User: What is the target?

Advisor: It is a bacterial DUF1844 domain-containing protein, or possibly one domain of it. The site is a largely hydrophobic helical surface bordered by polar side chains and loops.

User: Here is the target sequence: MTNDKEKEQVEEAYQGASKDALRSIDFPTFILSLASSAQIHLGIVPNPSTGKKEKNNDLARQTIDVISLLEEKTKGNLNKDEEKFLSEILYNLRMIFVEATKSSS

The starting binder is this 72-residue minibinder: SSSSAEETAKILKKLEETLEGLSEIFKLQKEFVKKNFGKDDAEEIIEILKIEYQNQQRMAYISAERKLKALQ

Predicted starting complex, target first:
């Protein structure tokens, strides 16, 4: 587990976006961009645009549903590591979503 | 005073940087989707990504507006 490595990758992508466009992104980075949006809408991670944690369950669900759609559309086309990566991200986001909506009632 | 103008410039610069980052991420997401999915699937996914992108833009503008009002 290398949280520092992920942090460096995000910083490098951010710097490239401020000076030069990124040429392309790969599948894990694409999924992480969506997972990050879901985490922001779940109120777990501060929104970088506002600096605040703000929960929006409808947007969180919408983002999680996009990741679910991607799992369906990539079925049979992912290697074993990619399948596990996507599955674990979805499981974690869904668990957080359920907990968030359970307490809001 | 010039310190209020400096804070305004900081807020607007941060907004510009945020909007550029959002636009670049959305562009890369669209390119990835167009490259890796059939046309109908790509259109469906991109439409949802567009809604998220537009919402993130709105949040960035609202955040900047609130910060500017706080300088008043």
């Amino acid at each position: 587990m290398t949280n520092d490595k992920e942090k460096e990758q995000v910083e490098e992508a951010y710097q490239g976006a401020s000076k030069d466009a990124l040429r392309s992104i790969d599948f894990p980075t694409f999924i992480l961009s969506l997972a990050s949006s879901a985490q922001i809408h779940l109120g777990i991670v501060p929104n970088p645009s506002t600096g605040k944690k703000e929960k929006n369950n409808d947007l969180a669900r919408q983002t999680i549903d996009v990741i679910s759609l991607l799992e369906e559309k990539t079925k049979g086309n992912l290697n074993k590591d990619e399948e596990k990566f996507l599955s674990e991200i979805l499981y974690n986001l869904r668990m957080i979503f359920v907990e968030a909506t359970k307490s809001s009632s | 005073s010039s310190s209020s103008a400096e804070e305004t410039a900081k807020i607007l610069k941060k907004l510009e940087e945020t909007l550029e980052g959002l636009s670049e991420i959305f562009k890369l997401q669209k390119e990835f989707v167009k490259k890796n999915f059939g046309k109908d699937d790509a259109e469906e996914i991109i439409e949802i990504l567009k809604i998220e992108y537009q919402n993130q833009q709105r949040m960035a503008y609202i955040s900047a507006e609130r910060k500017l009002k706080a300088l008043q």

How do they meet?

Advisor: All structures and binding effects described here are computed, not measured. The binder presents two helices and their connecting loop. Its first helix covers target Phe30, the loop lies against target Leu70, and its second helix runs past target Lys73 and His41.

User: What does Ile51Arg + Gln56Glu do to the binder?

Advisor: Predicted affinity decreases sharply, leaving no reliable pose. Both substitutions put charges on the second helix, where Ile51 grazes target Gln62 and Gln56 hydrogen-bonds to target Ser37. Their effects cannot be separated.

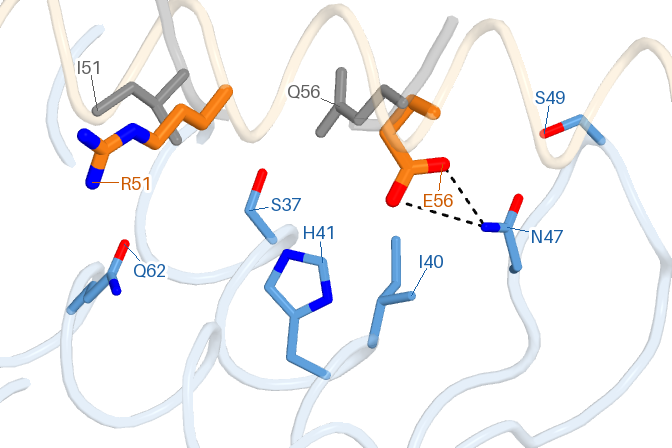
Gln56Glu and Ile51Arg near target Ser37, His41 and Gln62, with old side chains gray, new ones orange and target residues blue. In every panel, a dashed line is a polar contact in that particular model; some don't hold up in repeat predictions, and the text doesn't count them.

User: And Lys27His + Phe37Trp + Glu52Lys + Ser63Ala?

Advisor: This design is predicted to bind far more weakly and has no dependable placement. The loop's Phe37 fits against target Leu70, Lys73 and Thr74, where tryptophan may be too large. Glu52 and Ser63 also give up side chains that hydrogen-bond to target His41 and the target Ser49 backbone, respectively.

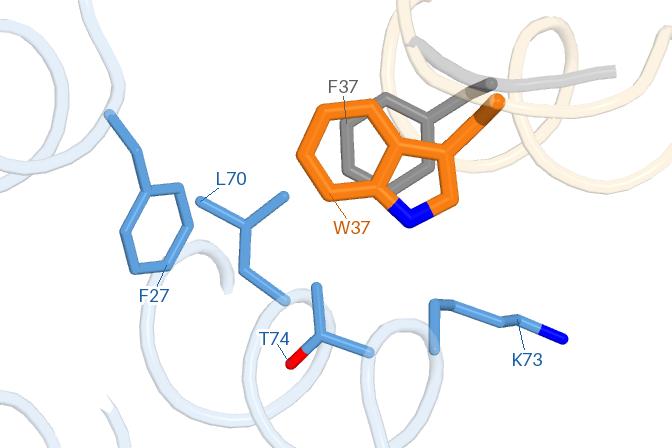
Phe37Trp beside target Phe27, Leu70, Lys73 and Thr74.

User: How about Asn55Asp + Gln56Glu?

Advisor: Predicted affinity falls steeply, and the docking becomes uncertain. Asn55 only brushes target His41 and Leu59. Turning neighboring amides into acids preserves their shape, so the cost may lie in shielding charge from water.

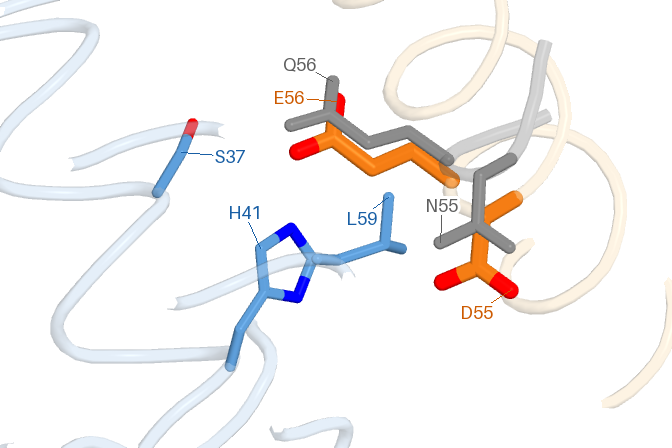
Gln56Glu and Asn55Asp near target Ser37, His41 and Leu59.

User: What comes of Leu28Phe + Glu44Arg + Leu49Lys + Arg66Met?

Advisor: Much weaker binding is predicted, without a settled pose. Arginine replaces Glu44's salt bridge to target Lys73 with potential repulsion, and Lys49 brings charge near hydrophobic target Phe30 and Leu34. Phenylalanine might also crowd Leu28's place against target Leu22, Ser24 and Ile25.

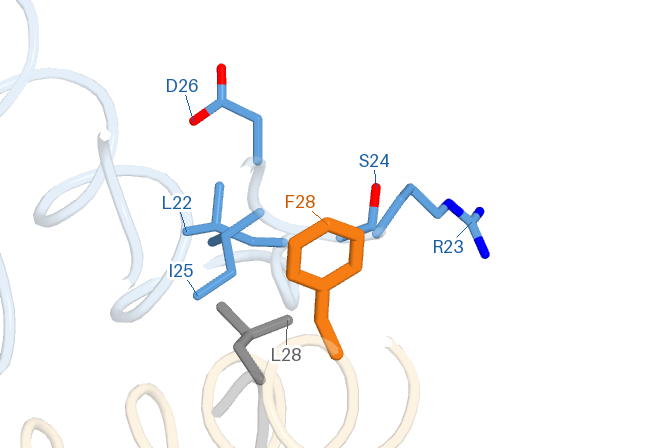
Leu28Phe, overlaid on the earlier pose, beside target Leu22, Ser24 and Ile25.

User: What about Glu24Lys + Phe32Glu + Phe37Tyr + Glu52Pro?

Advisor: Predicted affinity decreases greatly, and no clear complex emerges. Phe32, on the first helix, rests against target Ile25, Asp26, Phe27 and Phe30, a patch that probably suits an acid poorly. Proline may also disrupt the second helix.

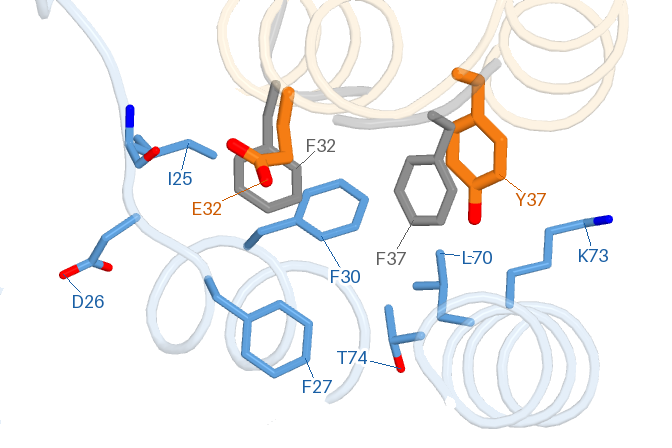
Phe32Glu and Phe37Tyr, overlaid on the earlier pose, near target Phe27, Phe30 and Leu70.

User: And Gln56Glu + Lys67Arg?

Advisor: The design is predicted to bind much more weakly, with its position unresolved. Lys67 has no persistent target contact, so suspicion falls on altering Gln56's hydrogen bond to target Ser37. The starting design remains the working design.

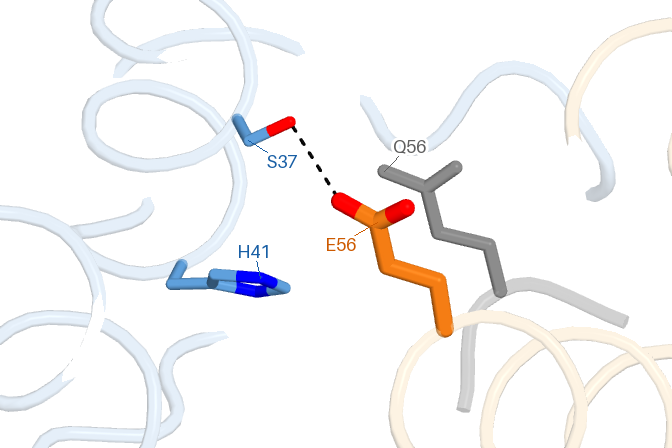
Gln56Glu beside target Ser37 and His41.

User: What happens with Lys14Gln + Leu28Met + Gln29Arg + Gln54Glu?

Advisor: Predicted affinity increases, and this becomes the working design. Like the glutamine it replaces, Arg29 contacts target Phe30 and hydrogen-bonds to target Ser33. It also lies against target Leu34 and bonds to target Ser37 and the Ser33 backbone. Its long chain and hydrogen-bond donors plausibly suit this mixed surface, though the gain belongs to the whole set. Met28 loses leucine's packing, while binder Gln14 and Glu54 make no lasting contact.

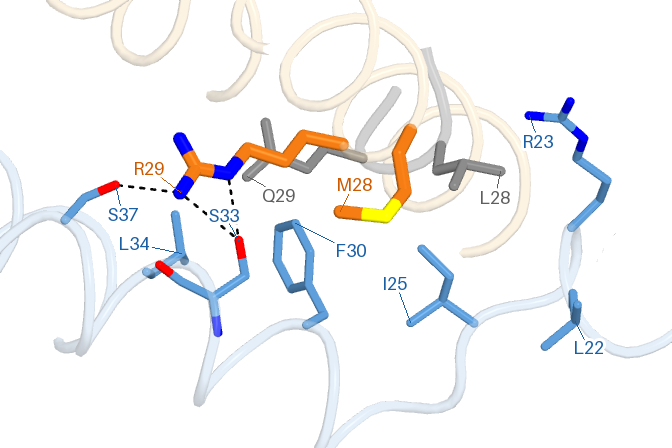
Gln29Arg and Leu28Met near target Ile25, Phe30, Ser33, Leu34 and Ser37.

User: How does Phe32Met + Lys35Leu fare?

Advisor: A large decrease in affinity is predicted, with no trustworthy pose. Lys35 has no stable target contact, whereas Phe32 sits against target Asp26, Phe27 and Phe30. Flexible methionine may be a poor substitute for that flat ring.

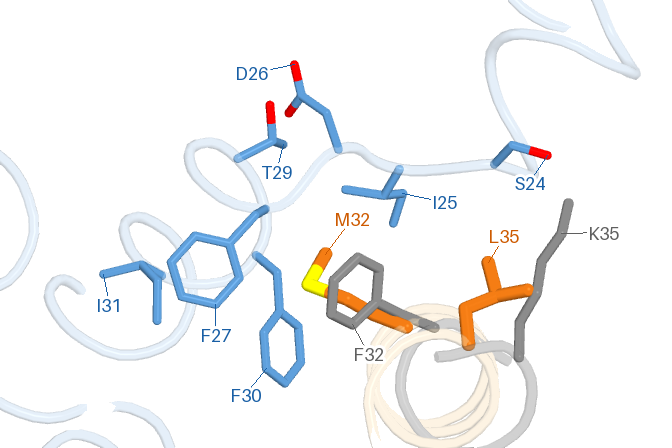
Phe32Met and Lys35Leu, overlaid on the earlier pose, near target Asp26, Phe27 and Phe30.

User: And Phe37Tyr + Gln56His?

Advisor: Binding is predicted to be far weaker, and the placement is unclear. Tyrosine adds a hydroxyl to the ring beside target Leu70. Histidine may not reproduce Gln56's current arrangement, against target His41 and hydrogen-bonded to target Asn47 and Ser49.

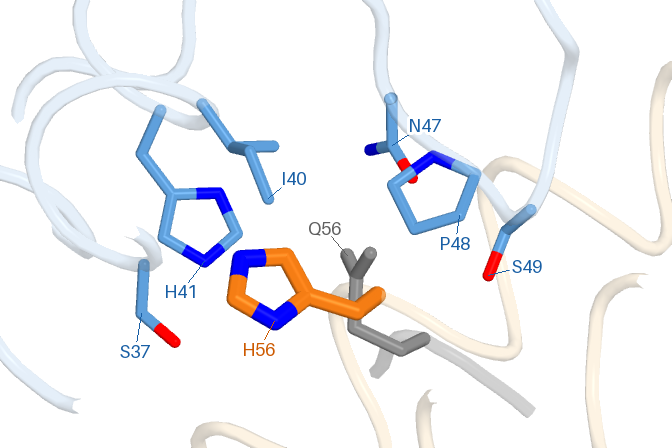
Gln56His, overlaid on the earlier pose, beside target His41, Asn47 and Ser49.

User: What does Ile48Ala + Glu52Leu do?

Advisor: It is predicted to bind more tightly, so both substitutions carry forward. Leu52 packs against target Thr63, replacing glutamate's contacts with target His41 and Leu59. Ala48 gives up isoleucine's packing on target Gln62 and Val66, while binder Ile45 gains target Leu69 and Lys73. Less bulk and less charge may let the second helix settle differently.

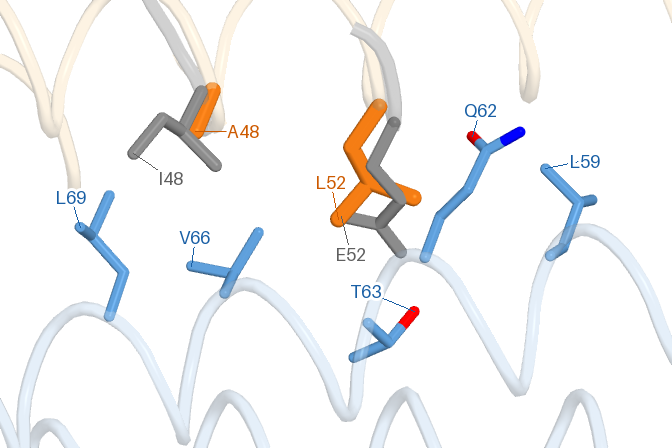
Glu52Leu and Ile48Ala, with the old binder overlaid on the new pose, near target Gln62, Thr63 and Val66.

User: How about Glu17Leu + Phe32Leu + Leu52Phe + Met59Gln?

Advisor: Predicted affinity drops heavily, with no convincing docking. Leu32 removes the ring beside target Phe30, and Phe52 may crowd target Thr63. Binder Met59's packing on target Leu59 is also at stake, so the cause is unresolved.

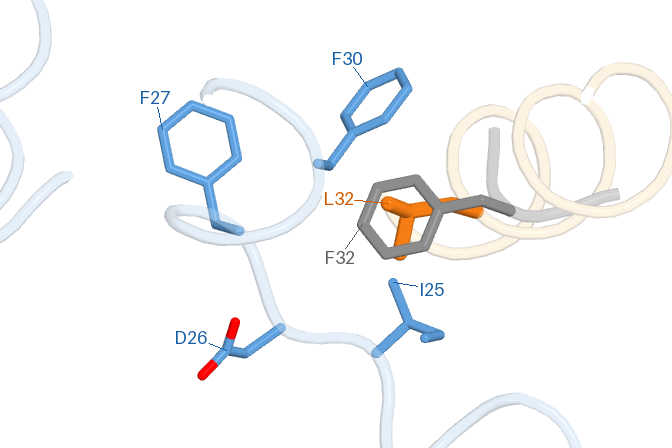
Phe32Leu beside target Ile25, Asp26, Phe27 and Phe30.

User: And Ile45Gln + Leu52Ser?

Advisor: This one is predicted to bind far more weakly and lacks a well-defined pose. Ile45 nestles against target Leu69, Leu70 and Lys73, and Leu52 against target Thr63. Making both polar probably undermines the second helix's hydrophobic face.

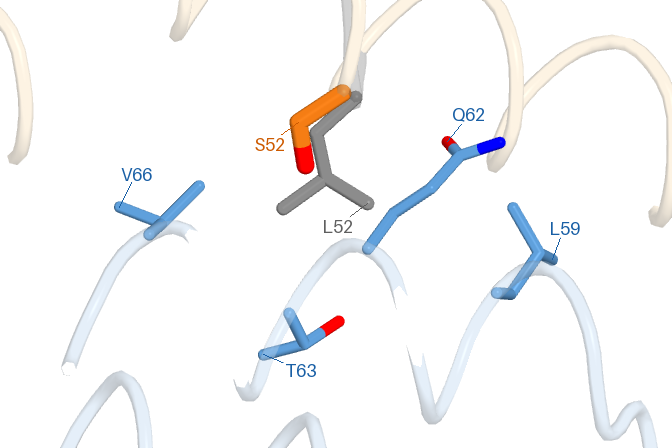
Leu52Ser, overlaid on the earlier pose, near target Gln62, Thr63 and Val66.

User: What comes of Thr18Glu + Met59Gln?

Advisor: Tighter binding is predicted, making this the working design. Thr18 only skims target Ser49, whereas Glu18 packs against it and hydrogen-bonds to target Asn47, despite nearing the like charge of target Glu54. Binder Gln59 keeps methionine's contact with target Leu59 and adds a hydrogen bond to target Asn56. Long side chains with polar tips seem suited to these loops.

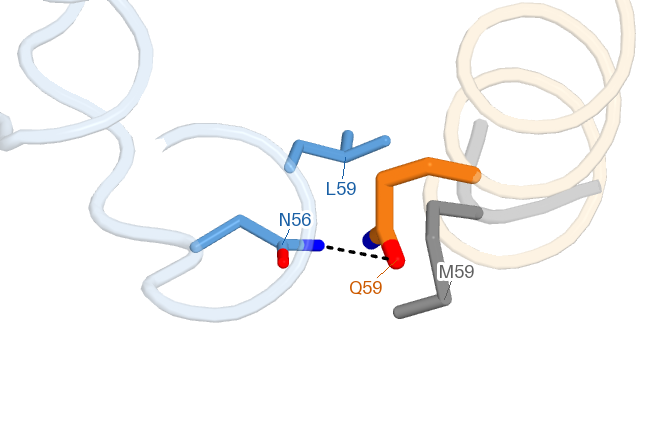
Met59Gln beside target Asn56 and Leu59.

User: What about Glu18Ala + Val33Trp?

Advisor: Predicted affinity decreases markedly, and the pose is no longer credible. Alanine cannot make Glu18's hydrogen bond to target Asn47, and tryptophan may overfill Val33's space against target Phe30.

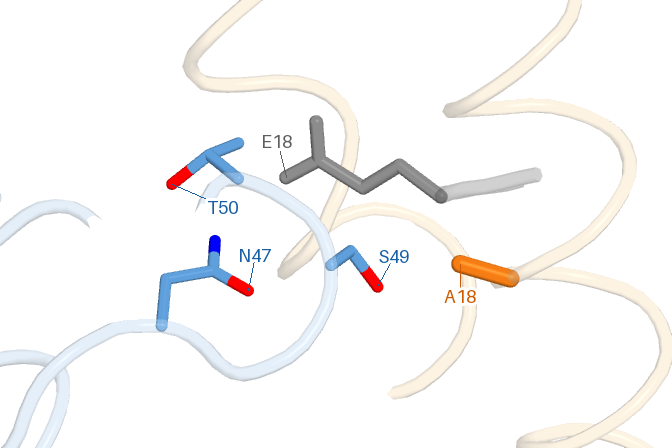
Glu18Ala, overlaid on the earlier pose, near target Asn47, Ser49 and Thr50.

User: What does Gln56Glu + Lys67Arg do in this background?

Advisor: Predicted affinity increases, and the pair joins the working design. Binder Glu56 keeps glutamine's hydrogen bond to target His41 and its packing on target His41 and Leu59. Binder Ser63 gains a hydrogen bond to target Glu54, though Arg67 approaches the like charge of target Lys52.

The same pair is strongly unfavorable in the starting design, where position 56 bonds to target Ser37 and binder position 52 is also acidic. An acid may fit better now that it faces histidine without that neighbor, but the contacts do not settle this.

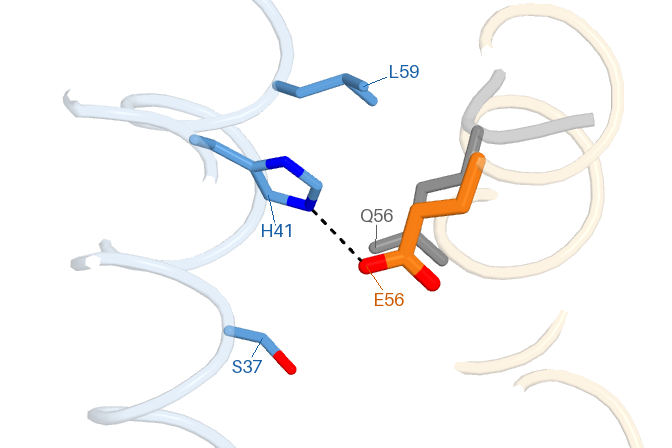
Gln56Glu beside target Ser37, His41 and Leu59.

User: And Phe32Met + Glu44Asn?

Advisor: The design is predicted to bind more weakly. Met32 retains target Asp26 and Phe30 but loses target Ile25 and Phe27. Asn44 still touches target Lys73, but without the salt bridge or the packing on target Leu69. Either loss could matter.

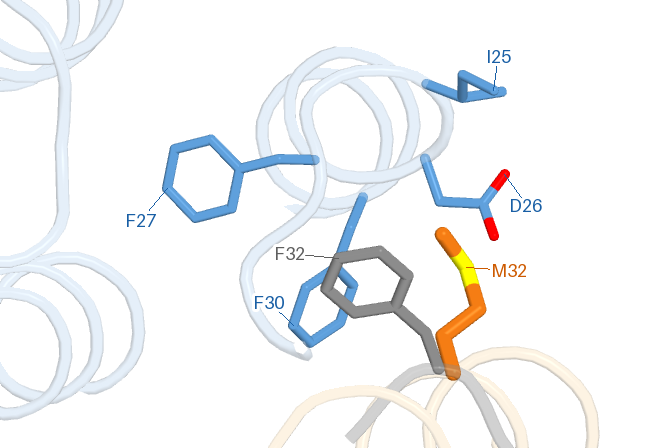
Phe32Met beside target Ile25, Asp26, Phe27 and Phe30.

User: How does Lys27His + Ala48Ser fare?

Advisor: Predicted affinity is essentially unchanged, so the working design stays. Neither side chain at position 27 steadily contacts the target. Ser48, like alanine, only grazes target Val66 and Leu69, and it also brushes target Gln62. Either small residue seems tolerable there.

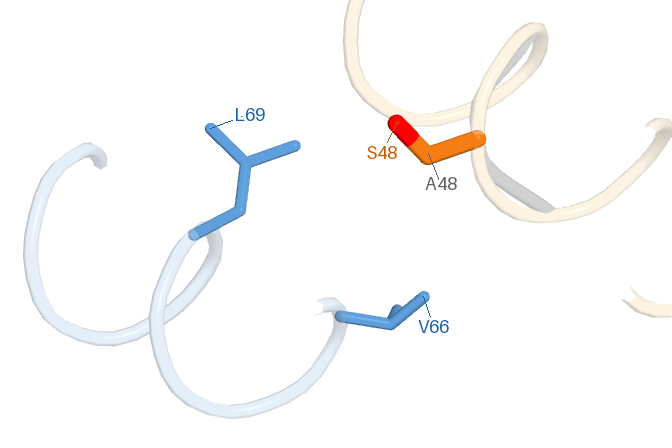
Ala48Ser beside target Val66 and Leu69.

User: And Glu18Lys + Leu52Val?

Advisor: Predicted affinity decreases, and neither substitution is kept. Lys18 loses the hydrogen bond to target Asn47 and only skims target Ser49. The shorter Val52 keeps target Gln62 but no longer reaches target Thr63.

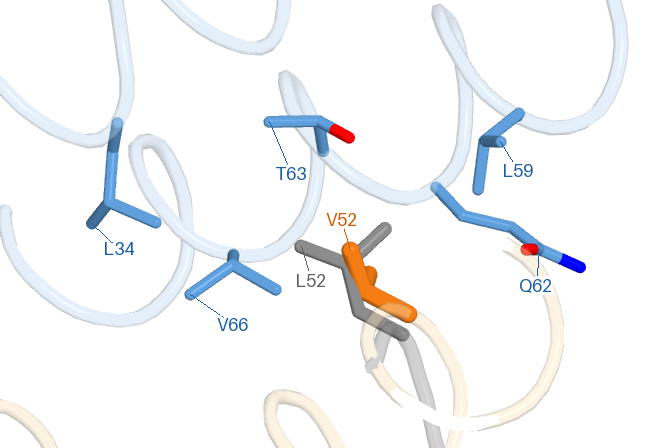
Leu52Val near target Gln62, Thr63 and Val66.

User: Which design is best overall?

Advisor: The best carries Lys14Gln + Thr18Glu + Leu28Met + Gln29Arg + Ile48Ala + Glu52Leu + Gln54Glu + Gln56Glu + Met59Gln + Lys67Arg. It has a confidently modelled interface and is predicted to bind far more tightly than the start.

Its sequence is: SSSSAEETAKILKQLEEELEGLSEIFKMRKEFVKKNFGKDDAEEIIEALKILYENEQRQAYISAERRLKALQ

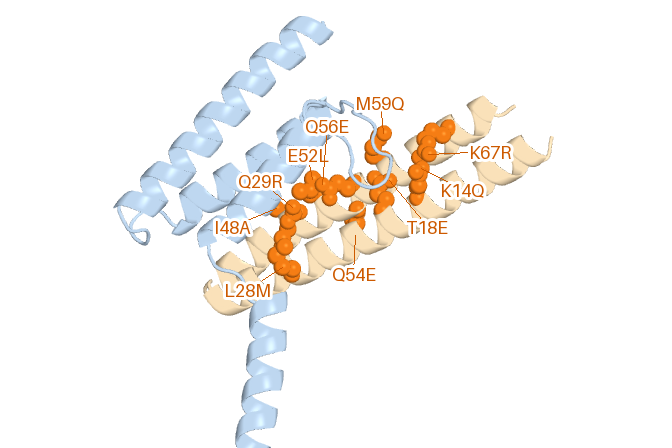
The final complex, with the target pale blue, the binder pale orange and side chains that differ from the start as orange spheres.

User: What does this target want from a binder?

Advisor: The predictions favor a hydrophobic center with polar contacts around it, although grouped substitutions make each position's role an inference. The binder's Phe32 and compact Val33 cover target Phe30, its Phe37 and Ile45 cover target Leu70, and its Leu52 reaches target Gln62 and Thr63, alongside a small residue at binder position 48.

Around these, they favor binder Arg29 bonding to target Ser33 and Ser37, and acids at binder positions 41 and 44 pairing with target Lys73. Long polar side chains complete the interface: binder Glu18 meets target Asn47, binder Gln59 meets target Asn56, and binder Glu56 meets target His41, though that acid is favored only in the later background.

The predictions argue against replacing the binder's Phe32 or Phe37, enlarging its Val33, making its Ile45 polar, resizing its Leu52, or removing the acids at its positions 18 and 44.